The target is a RelE family toxin from a type II toxin-antitoxin system of Maribellus sediminis.

Target sequence: MGKNYKIVFRKSAEKQLLKLPKETARNILKQIQSLSANPVPSRSKKMAGFDNVFRLRFRNYRIVYRIEKDELIIEIIKIGHRQNIYK

Its site spans strand residues such as Lys6, Phe9 and Ile73, and a helical face where Leu17, Leu18 and Leu29 lie among the charged Glu14, Lys19 and Lys22.

The binder is an antibody Fv with heavy (HC) and light (LC) chains, each numbered sequentially.

Starting binder: VH: EVQLVESGGGLVKPGGSLRLSCAASGFRFRFDAMSWVRQTPEKRLEWVATIGPSGGDKYFPDSVQGRFTISRDNAKNSLYLQMNSLRAEDTAVYYCARGNDGLPSGTIQSWGQGTTVTVSS VL: DIVMTQTPLSLSVTPGQPASISCKSSQSPDDDDAARYVNWYLQKPGQSPQLLIYLLYFQASGVPDRFSGSGSGTDFTLKISRVEAEDVGVYYCLQYHDDPYTFGGGTKVEIK

This is the structural model for those sequences.
């Protein structure tokens, strides 16, 4: 039985996505959308020190998100280049 | 499969009232913003109203502000548009539309088949 | 209110040929990112509108690659690289950054 998580974006994450080059943004959005059916894929790891916060890797970019299992929600928190994602 | 089915359209005289309904299925209705969009006889599309997932945030253009009310019943997967003080220019096909589908700032994405409202003397 | 002006009002295209539809906003948004809040819709004969492109250039699910969106500032374009018979209908742009959300007047696409 597959459960589909609803993807929601923080406003800051949305703005970060929209500032990326067109093809990069398109590909990152596809990766994010795939989380709906597979919330912790092999390219994702739980972030130390946080409950239910994960980091998805895509090339030199990182997508930080949290999983709310009870409501079946994935919230996209931050999107950026790996060198800048934690600033 | 997403389905949106509008009902409640009809013929009404100027100054009258009408209530439109939209039955939703195929998605988790309570998590999505919902909108009404109308198409005039001239085929222009006009945004009419948006309501947030919880039913608290409601938005209208000036042309219908104060005359139309939007509401939703998340237990029944239903969206409503109460139209009061109707005018001839409100004559249109009224569409129910689903907003967010996991997209950033997603709005007006899936559309129903529409229900026709005719306001005529 | 932002007025979205579409051109042409109609076009007749030989199958397999490209088509281009323009949408121009009456004013620039306050924020550089706001120009990204443009959608394109197709209303096929006898049907309700369907989403083709969102956030300026992202294709909606199931939309063929021959549809692409672009633009900057006040100028936005939908391109169809090779028009097919099923592409017939009226195309609309929508801006949804500034309230009220406003649609273009439509562009009718027909096959010769």
């Amino acid at each position: 039985m597959g459960k589909n998580y609803k993807i929601v974006f923080r406003k800051s994450a949305e703005k970060q996505l929209l500032k990326l080059p067109k093809e990069t943004a398109r590909n990152i959005l596809k990766q994010i959308q795939s989380l709906s059916a597979n919330p912790v894929p092999s390219r994702s790891k739980k972030m130390a020190g946080f409950d239910n916060v994960f980091r998805l890797r895509f090339r030199n970019y990182r997508i930080v998100y949290r999983i709310e299992k009870d409501e079946l929600i994935i919230e996209i928190i931050k999107i950026g280049h790996r060198q800048n994602i934690y600033k | 499969e997403v389905q949106l089915v509008e009902s409640g359209g009809g013929l009404v005289k100027p100054g009258g009232s009408l209530r439109l309904s939209c039955a939703a299925s195929g998605f988790r209705f309570r998590f999505d913003a919902m909108s009404w969009v109308r198409q005039t006889p001239e085929k222009r599309l006009e945004w009419v109203a948006t309501i947030g997932p919880s039913g608290g945030d409601k938005y209208f253009p000036d042309s219908v502000q104060g005359r139309f009310t939007i509401s939703r019943d998340n237990a029944k997967n239903s969206l409503y548009l109460q139209m009061n003080s109707l005018r001839a220019e409100d004559t249109a096909v009224y569409y129910c539309a689903r907003g967010n589908d996991g997209l950033p700032s997603g709005t007006i994405q899936s559309w129903g088949q529409g229900t026709t409202v005719t306001v005529s003397s | 209110d932002i007025v979205m002006t579409q051109t042409p009002l109609s076009l007749s295209v030989t199958p397999g040929q490209p088509a281009s539809i323009s949408c121009k906003s009456s004013q620039s948004p306050d924020d550089d990112d706001a120009a990204r809040y443009v959608n394109w819709y197709l209303q096929k004969p006898g049907q309700s509108p369907q989403l083709l492109i969102y956030l300026l250039y992202f294709q909606a699910s199931g939309v063929p690659d021959r549809f692409s969106g672009s633009g900057s500032g006040t100028d936005f374009t939908l391109k169809i690289s090779r028009v097919e018979a099923e592409d017939v209908g009226v195309y609309y742009c929508l801006q949804y950054h500034d309230d009220p959300y406003t649609f273009g007047g439509g562009t009718k696409v027909e096959i010769k």

All structures and outcomes here are computed, and none has been confirmed by experiment.

Upon HC p.Leu103Lys with LC p.Asp31Phe and p.Tyr37Phe, the complex is predicted to form far less readily than with the starting binder, our first running best. Phenylalanine lacks the hydroxyl through which LC Tyr37 hydrogen-bonds to target Glu14, and lysine brings a charge near target Phe9. Either could be costly, but the mutant cannot be placed reliably on the target.

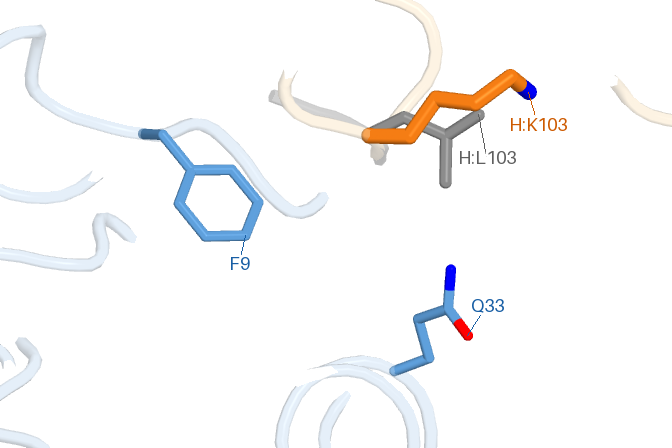
HC p.Leu103Lys, old side chain gray and new orange, with target Phe9 and Gln33 in blue. Each close-up shows one of several predicted models, with close polar atoms joined by dashes; the description keeps to bonds found in a majority of the models.

HC p.Arg28Val, p.Asn100Phe and p.Gly102Lys modify the binder next, and its predicted affinity falls steeply. HC Arg28, in CDR-H1, hydrogen-bonds to the backbone of target Asn4, Glu71 and Leu72, which valine's side chain cannot do. The two bulkier CDR-H3 residues may also crowd the target strand around Lys6, though the new arrangement is uncertain.

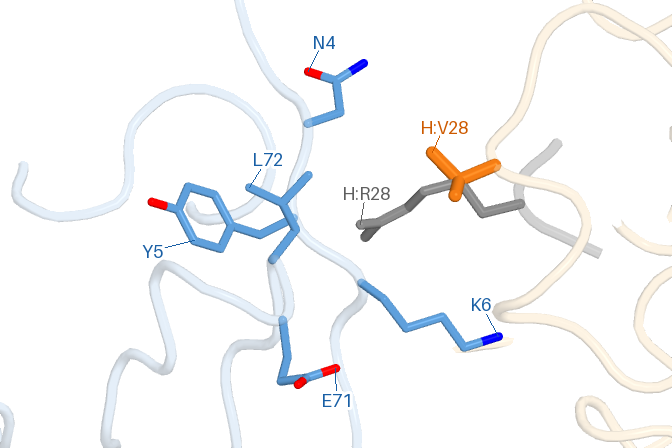
HC p.Arg28Val beside target Asn4, Glu71 and Leu72.

Modelled affinity following HC p.Phe31Leu, p.Asn100Asp and p.Ser105Val turns out lower. HC Ser105 holds target Glu14 through both backbone and side chain, and valine removes the hydroxyl involved. With three mutations and no dependable structure, that is only a candidate explanation.

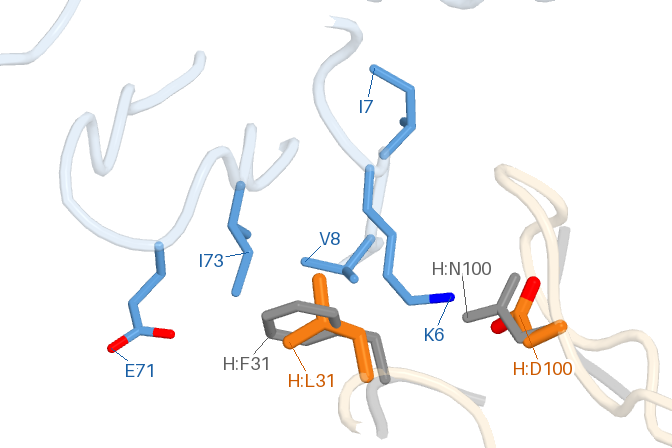
HC p.Phe31Leu and p.Asn100Asp near target Lys6, Glu71 and Ile73.

For this binder, HC p.Phe31Glu and p.Asn100Trp with LC p.Tyr57Asp greatly hinder predicted binding. HC Phe31 rests against target Lys6, Glu71 and Ile73, and LC Tyr57 against target Lys22. The new contacts are unresolved, but replacing both rings with acids plausibly sacrifices packing and repels target Glu71.

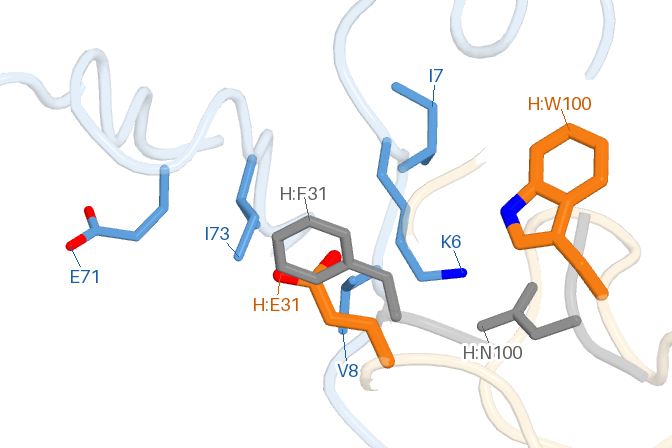
HC p.Phe31Glu and p.Asn100Trp with target Lys6, Glu71 and Ile73.

Assuming the binder acquires HC p.Gly102Asp with LC p.Tyr37Asn and p.Tyr57Arg, the complex is expected to be far less stable. No clear binding mode emerges. Asparagine may be too short to reach target Glu14, and arginine would put a positive charge beside target Lys22.

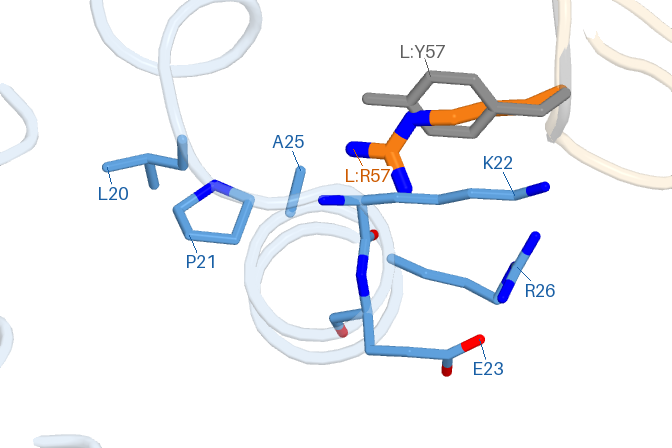
LC p.Tyr57Arg among target Lys22, Ala25 and Arg26.

With HC p.Phe31Pro and p.Ser105Glu plus LC p.Tyr57Arg, the modelled complex forms much less readily. Its geometry is doubtful, but the old contacts suggest two pairings of like charges: HC Glu105 with target Glu14, and LC Arg57 with target Lys22. Proline could also distort CDR-H1.

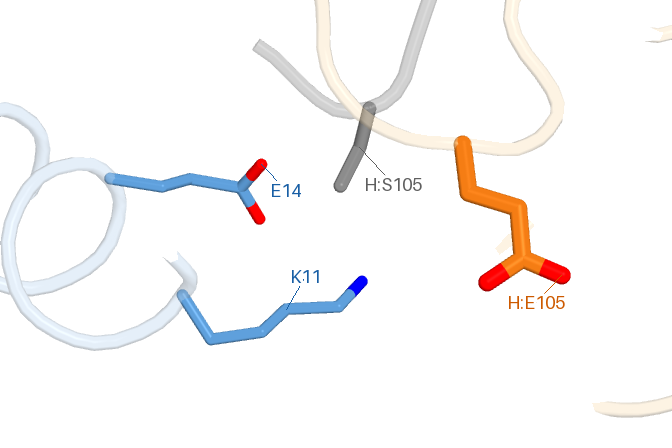
HC p.Ser105Glu beside target Lys11 and Glu14.

Through HC p.Leu103Phe with LC p.Asp33Asn and p.Leu56Asp, predicted affinity rises, and this mutant becomes the running best. HC Leu103 only grazes the target, whereas phenylalanine settles against Phe9, Glu14, Leu17 and Leu29, suggesting that the ring fills a largely hydrophobic patch. LC Asn33 now leans on target Lys19, while LC Asp56 finds no lasting partner. Elsewhere, HC Pro104 gains contact with target Lys11, and LC Tyr54 loses its packing against target Leu29. The ring is an attractive explanation, but its effect is not isolated.

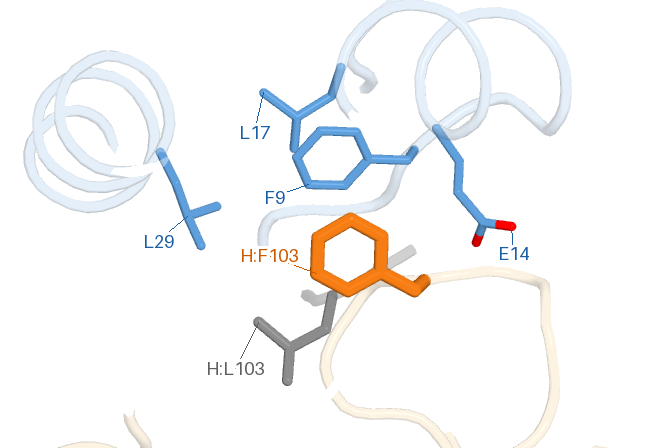
HC p.Leu103Phe with target Phe9, Glu14, Leu17 and Leu29.

Computed affinity after HC p.Phe31Leu and p.Gln109Asp with LC p.Phe58Ile turns out higher, and all three are carried forward. HC Leu31 preserves the packing against target Lys6 and Ile73, and HC position 109 stays out of steady contact. LC Ile58 keeps only target Leu29 from the ring's broad footprint. The gain may therefore be indirect: LC Asp56 now forms a salt bridge with target Lys22, while target Lys6 gains a hydrogen bond from HC Asn100 and is no longer close to the positive HC Arg98.

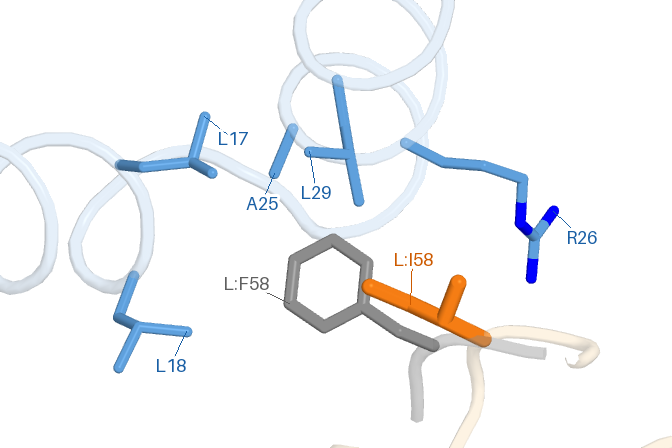
LC p.Phe58Ile with target Leu17, Leu18, Ala25, Arg26 and Leu29.

In this background, HC p.Phe103Pro and p.Ser105Arg with LC p.Tyr54Asp severely hinder modelled binding. They remove the ring on the hydrophobic patch, the hydroxyl bonded to target Glu14, and a tyrosine that in the running best meets target Leu29 and Gln33. The mutant has no trustworthy placement, and any of these losses could matter.

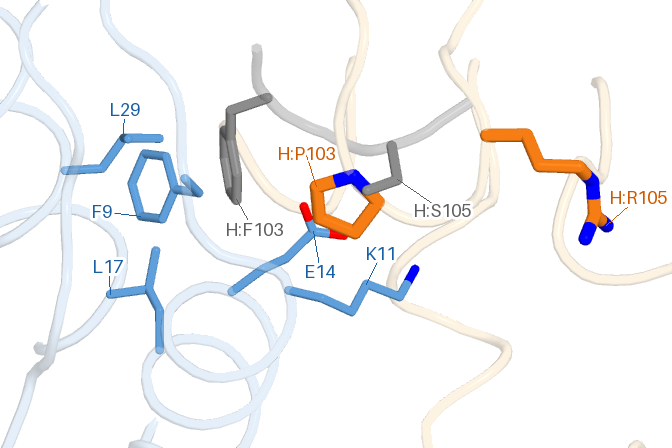
HC p.Phe103Pro and p.Ser105Arg near target Phe9, Glu14 and Leu17.

If the binder acquires HC p.Asp101Glu alone, the complex is predicted to be more stable, making this the running best. The aspartate just brushes target Val8, and the longer glutamate has no steady contact, so direct interactions do not explain the gain. CDR-H3 may shift: HC Pro104 regains packing against target Phe9 and Lys11, although target Lys6 loses its recent bond to HC Asn100 and again lies near HC Arg98.

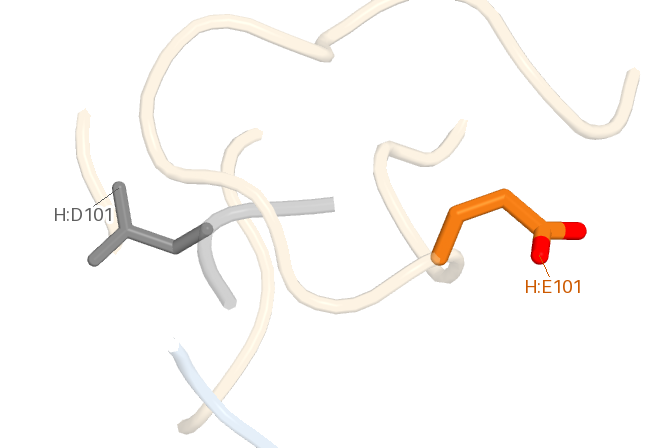
HC p.Asp101Glu, with no target residue near enough to draw.

Upon HC p.Asn100Thr with LC p.Arg36Asn and p.Tyr101Arg, the complex is predicted to form less readily. LC Arg36 hydrogen-bonds to the backbone of target Leu18 and lies against Leu18 and Lys22; the shorter asparagine retains only the Leu18 packing, a plausible source of the decline. HC Thr100 still bonds to target Lys6, and LC position 101 remains unengaged, but HC Pro104 loses its hold on target Phe9 and Lys11.

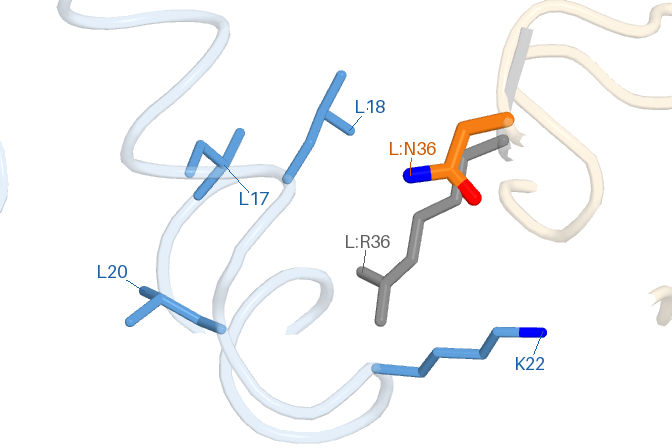
LC p.Arg36Asn beside target Leu18 and Lys22.

When the binder is modified through LC p.Tyr54Gly, its computed affinity falls sharply. This framework tyrosine only skims target Leu29 and Gln33 in the running best, too little to explain the drop, and the mutant's fit is unclear. The ring may support neighbouring loops, a job glycine could hardly do.

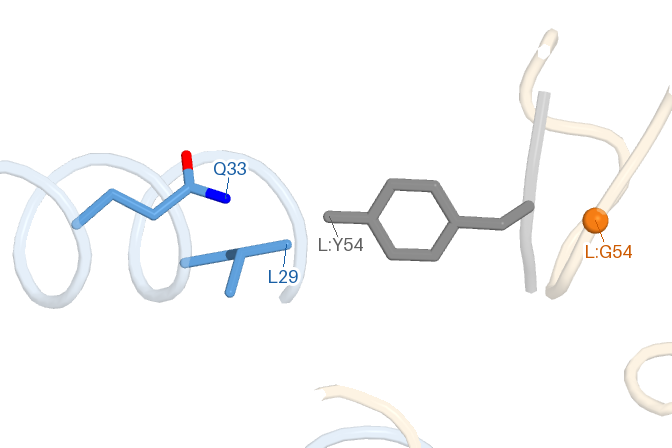
LC p.Tyr54Gly with target Leu29 and Gln33.

Predicted affinity following HC p.Arg28Met comes out lower. Methionine keeps the packing against target Leu72 but loses the hydrogen bonds to the backbone of Glu71 and Leu72. This single mutation suggests that arginine's polar tip contributes something a long hydrophobic side chain cannot replace.

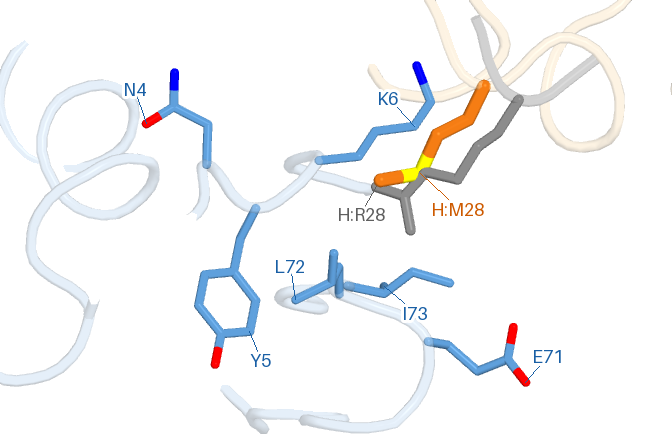
HC p.Arg28Met near target Glu71 and Leu72.

For this binder, LC p.Arg36Asp strongly hinders predicted binding. Aspartate scarcely reaches target Leu18, and both the backbone hydrogen bond and the contact with target Lys22 disappear. An acid might seem suited to this lysine-rich surface, but, as with asparagine here, reach appears to matter more.

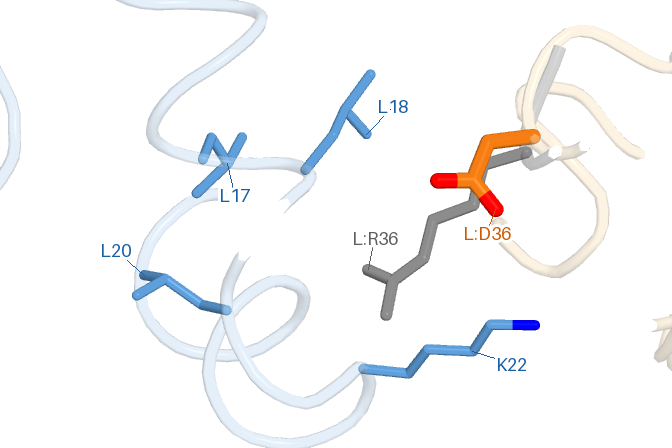
LC p.Arg36Asp with target Leu18 and Lys22.

Assuming the binder takes on LC p.Tyr57Arg alone, the complex is expected to be much less stable. Tyrosine offers target Lys22 a neutral ring to lie against, whereas arginine probably repels it, though no reliable structure confirms this. The same mutation may thus have burdened both earlier mutants that carry it.

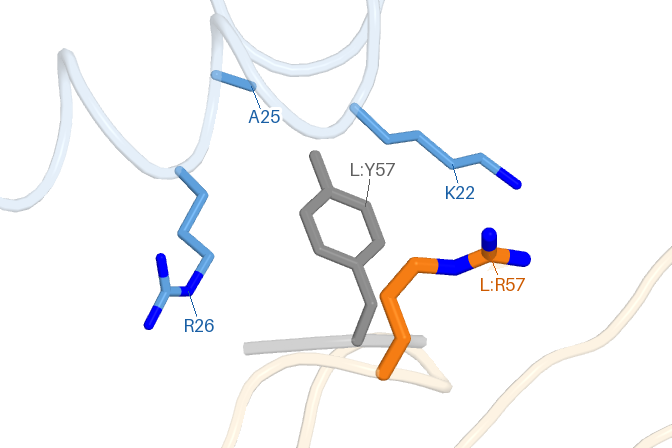
LC p.Tyr57Arg beside target Lys22, Ala25 and Arg26.

With HC p.Phe103Tyr plus LC p.Asn33Tyr and p.Asp56Arg, the modelled complex forms far less readily. Its contacts cannot be assigned, but reversing the charge of LC Asp56 would forfeit the salt bridge to target Lys22. A hydroxyl in the hydrophobic patch, or extra bulk near target Lys19, could add to the cost.

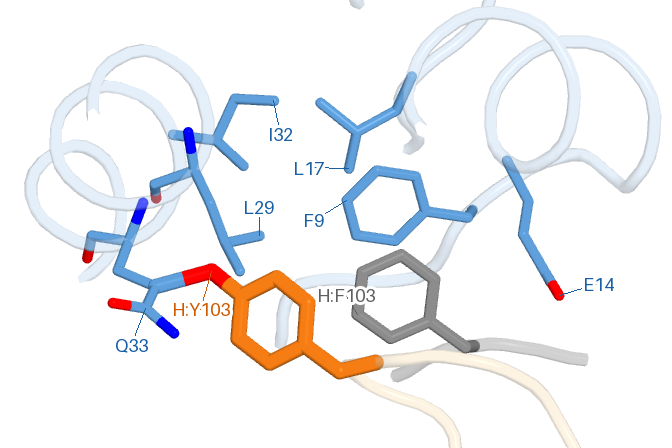
HC p.Phe103Tyr among target Phe9, Leu17, Leu29 and Ile32.

The overall best is the mutant completed by HC p.Asp101Glu, predicted to bind far better than the start. It also carries HC p.Phe31Leu, p.Leu103Phe and p.Gln109Asp, and LC p.Asp33Asn, p.Leu56Asp and p.Phe58Ile.

Final binder: VH: EVQLVESGGGLVKPGGSLRLSCAASGFRFRLDAMSWVRQTPEKRLEWVATIGPSGGDKYFPDSVQGRFTISRDNAKNSLYLQMNSLRAEDTAVYYCARGNEGFPSGTIDSWGQGTTVTVSS VL: DIVMTQTPLSLSVTPGQPASISCKSSQSPDDDNAARYVNWYLQKPGQSPQLLIYLDYIQASGVPDRFSGSGSGTDFTLKISRVEAEDVGVYYCLQYHDDPYTFGGGTKVEIK

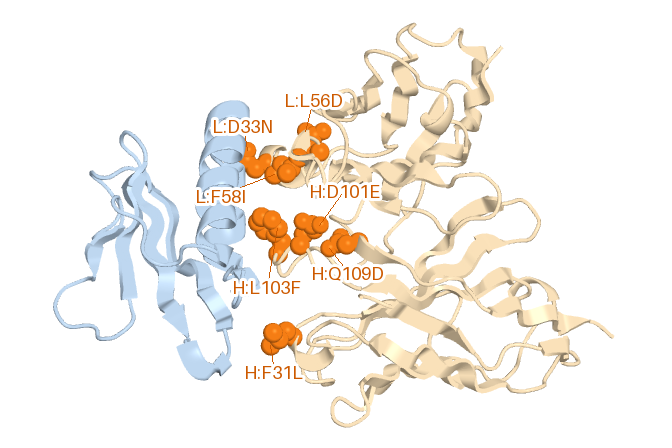
The final complex, target pale blue and binder pale orange, with mutated side chains as orange spheres.

Against this target, the predictions favor a hydrophobic centre ringed by polar contacts. HC Phe103 covers target Phe9, Leu17 and Leu29, with HC Pro104 alongside, while hydroxyls at HC Ser105 and LC Tyr37 engage target Glu14. Arginines at HC 28 and LC 36 supply long hydrogen-bond donors for the target backbone. Target Lys22 pairs with a ring at LC 57 and an acid at LC 56. Aliphatic side chains suffice at HC 31 and LC 58, and glutamate is preferred to aspartate at HC 101.

The clearest predicted penalties come from giving up either arginine's hydrogen bonds, placing arginine at LC 57, or stripping LC Tyr54 to glycine. Combined mutants argue more tentatively against removing the hydroxyls that meet target Glu14 or making HC 103 polar.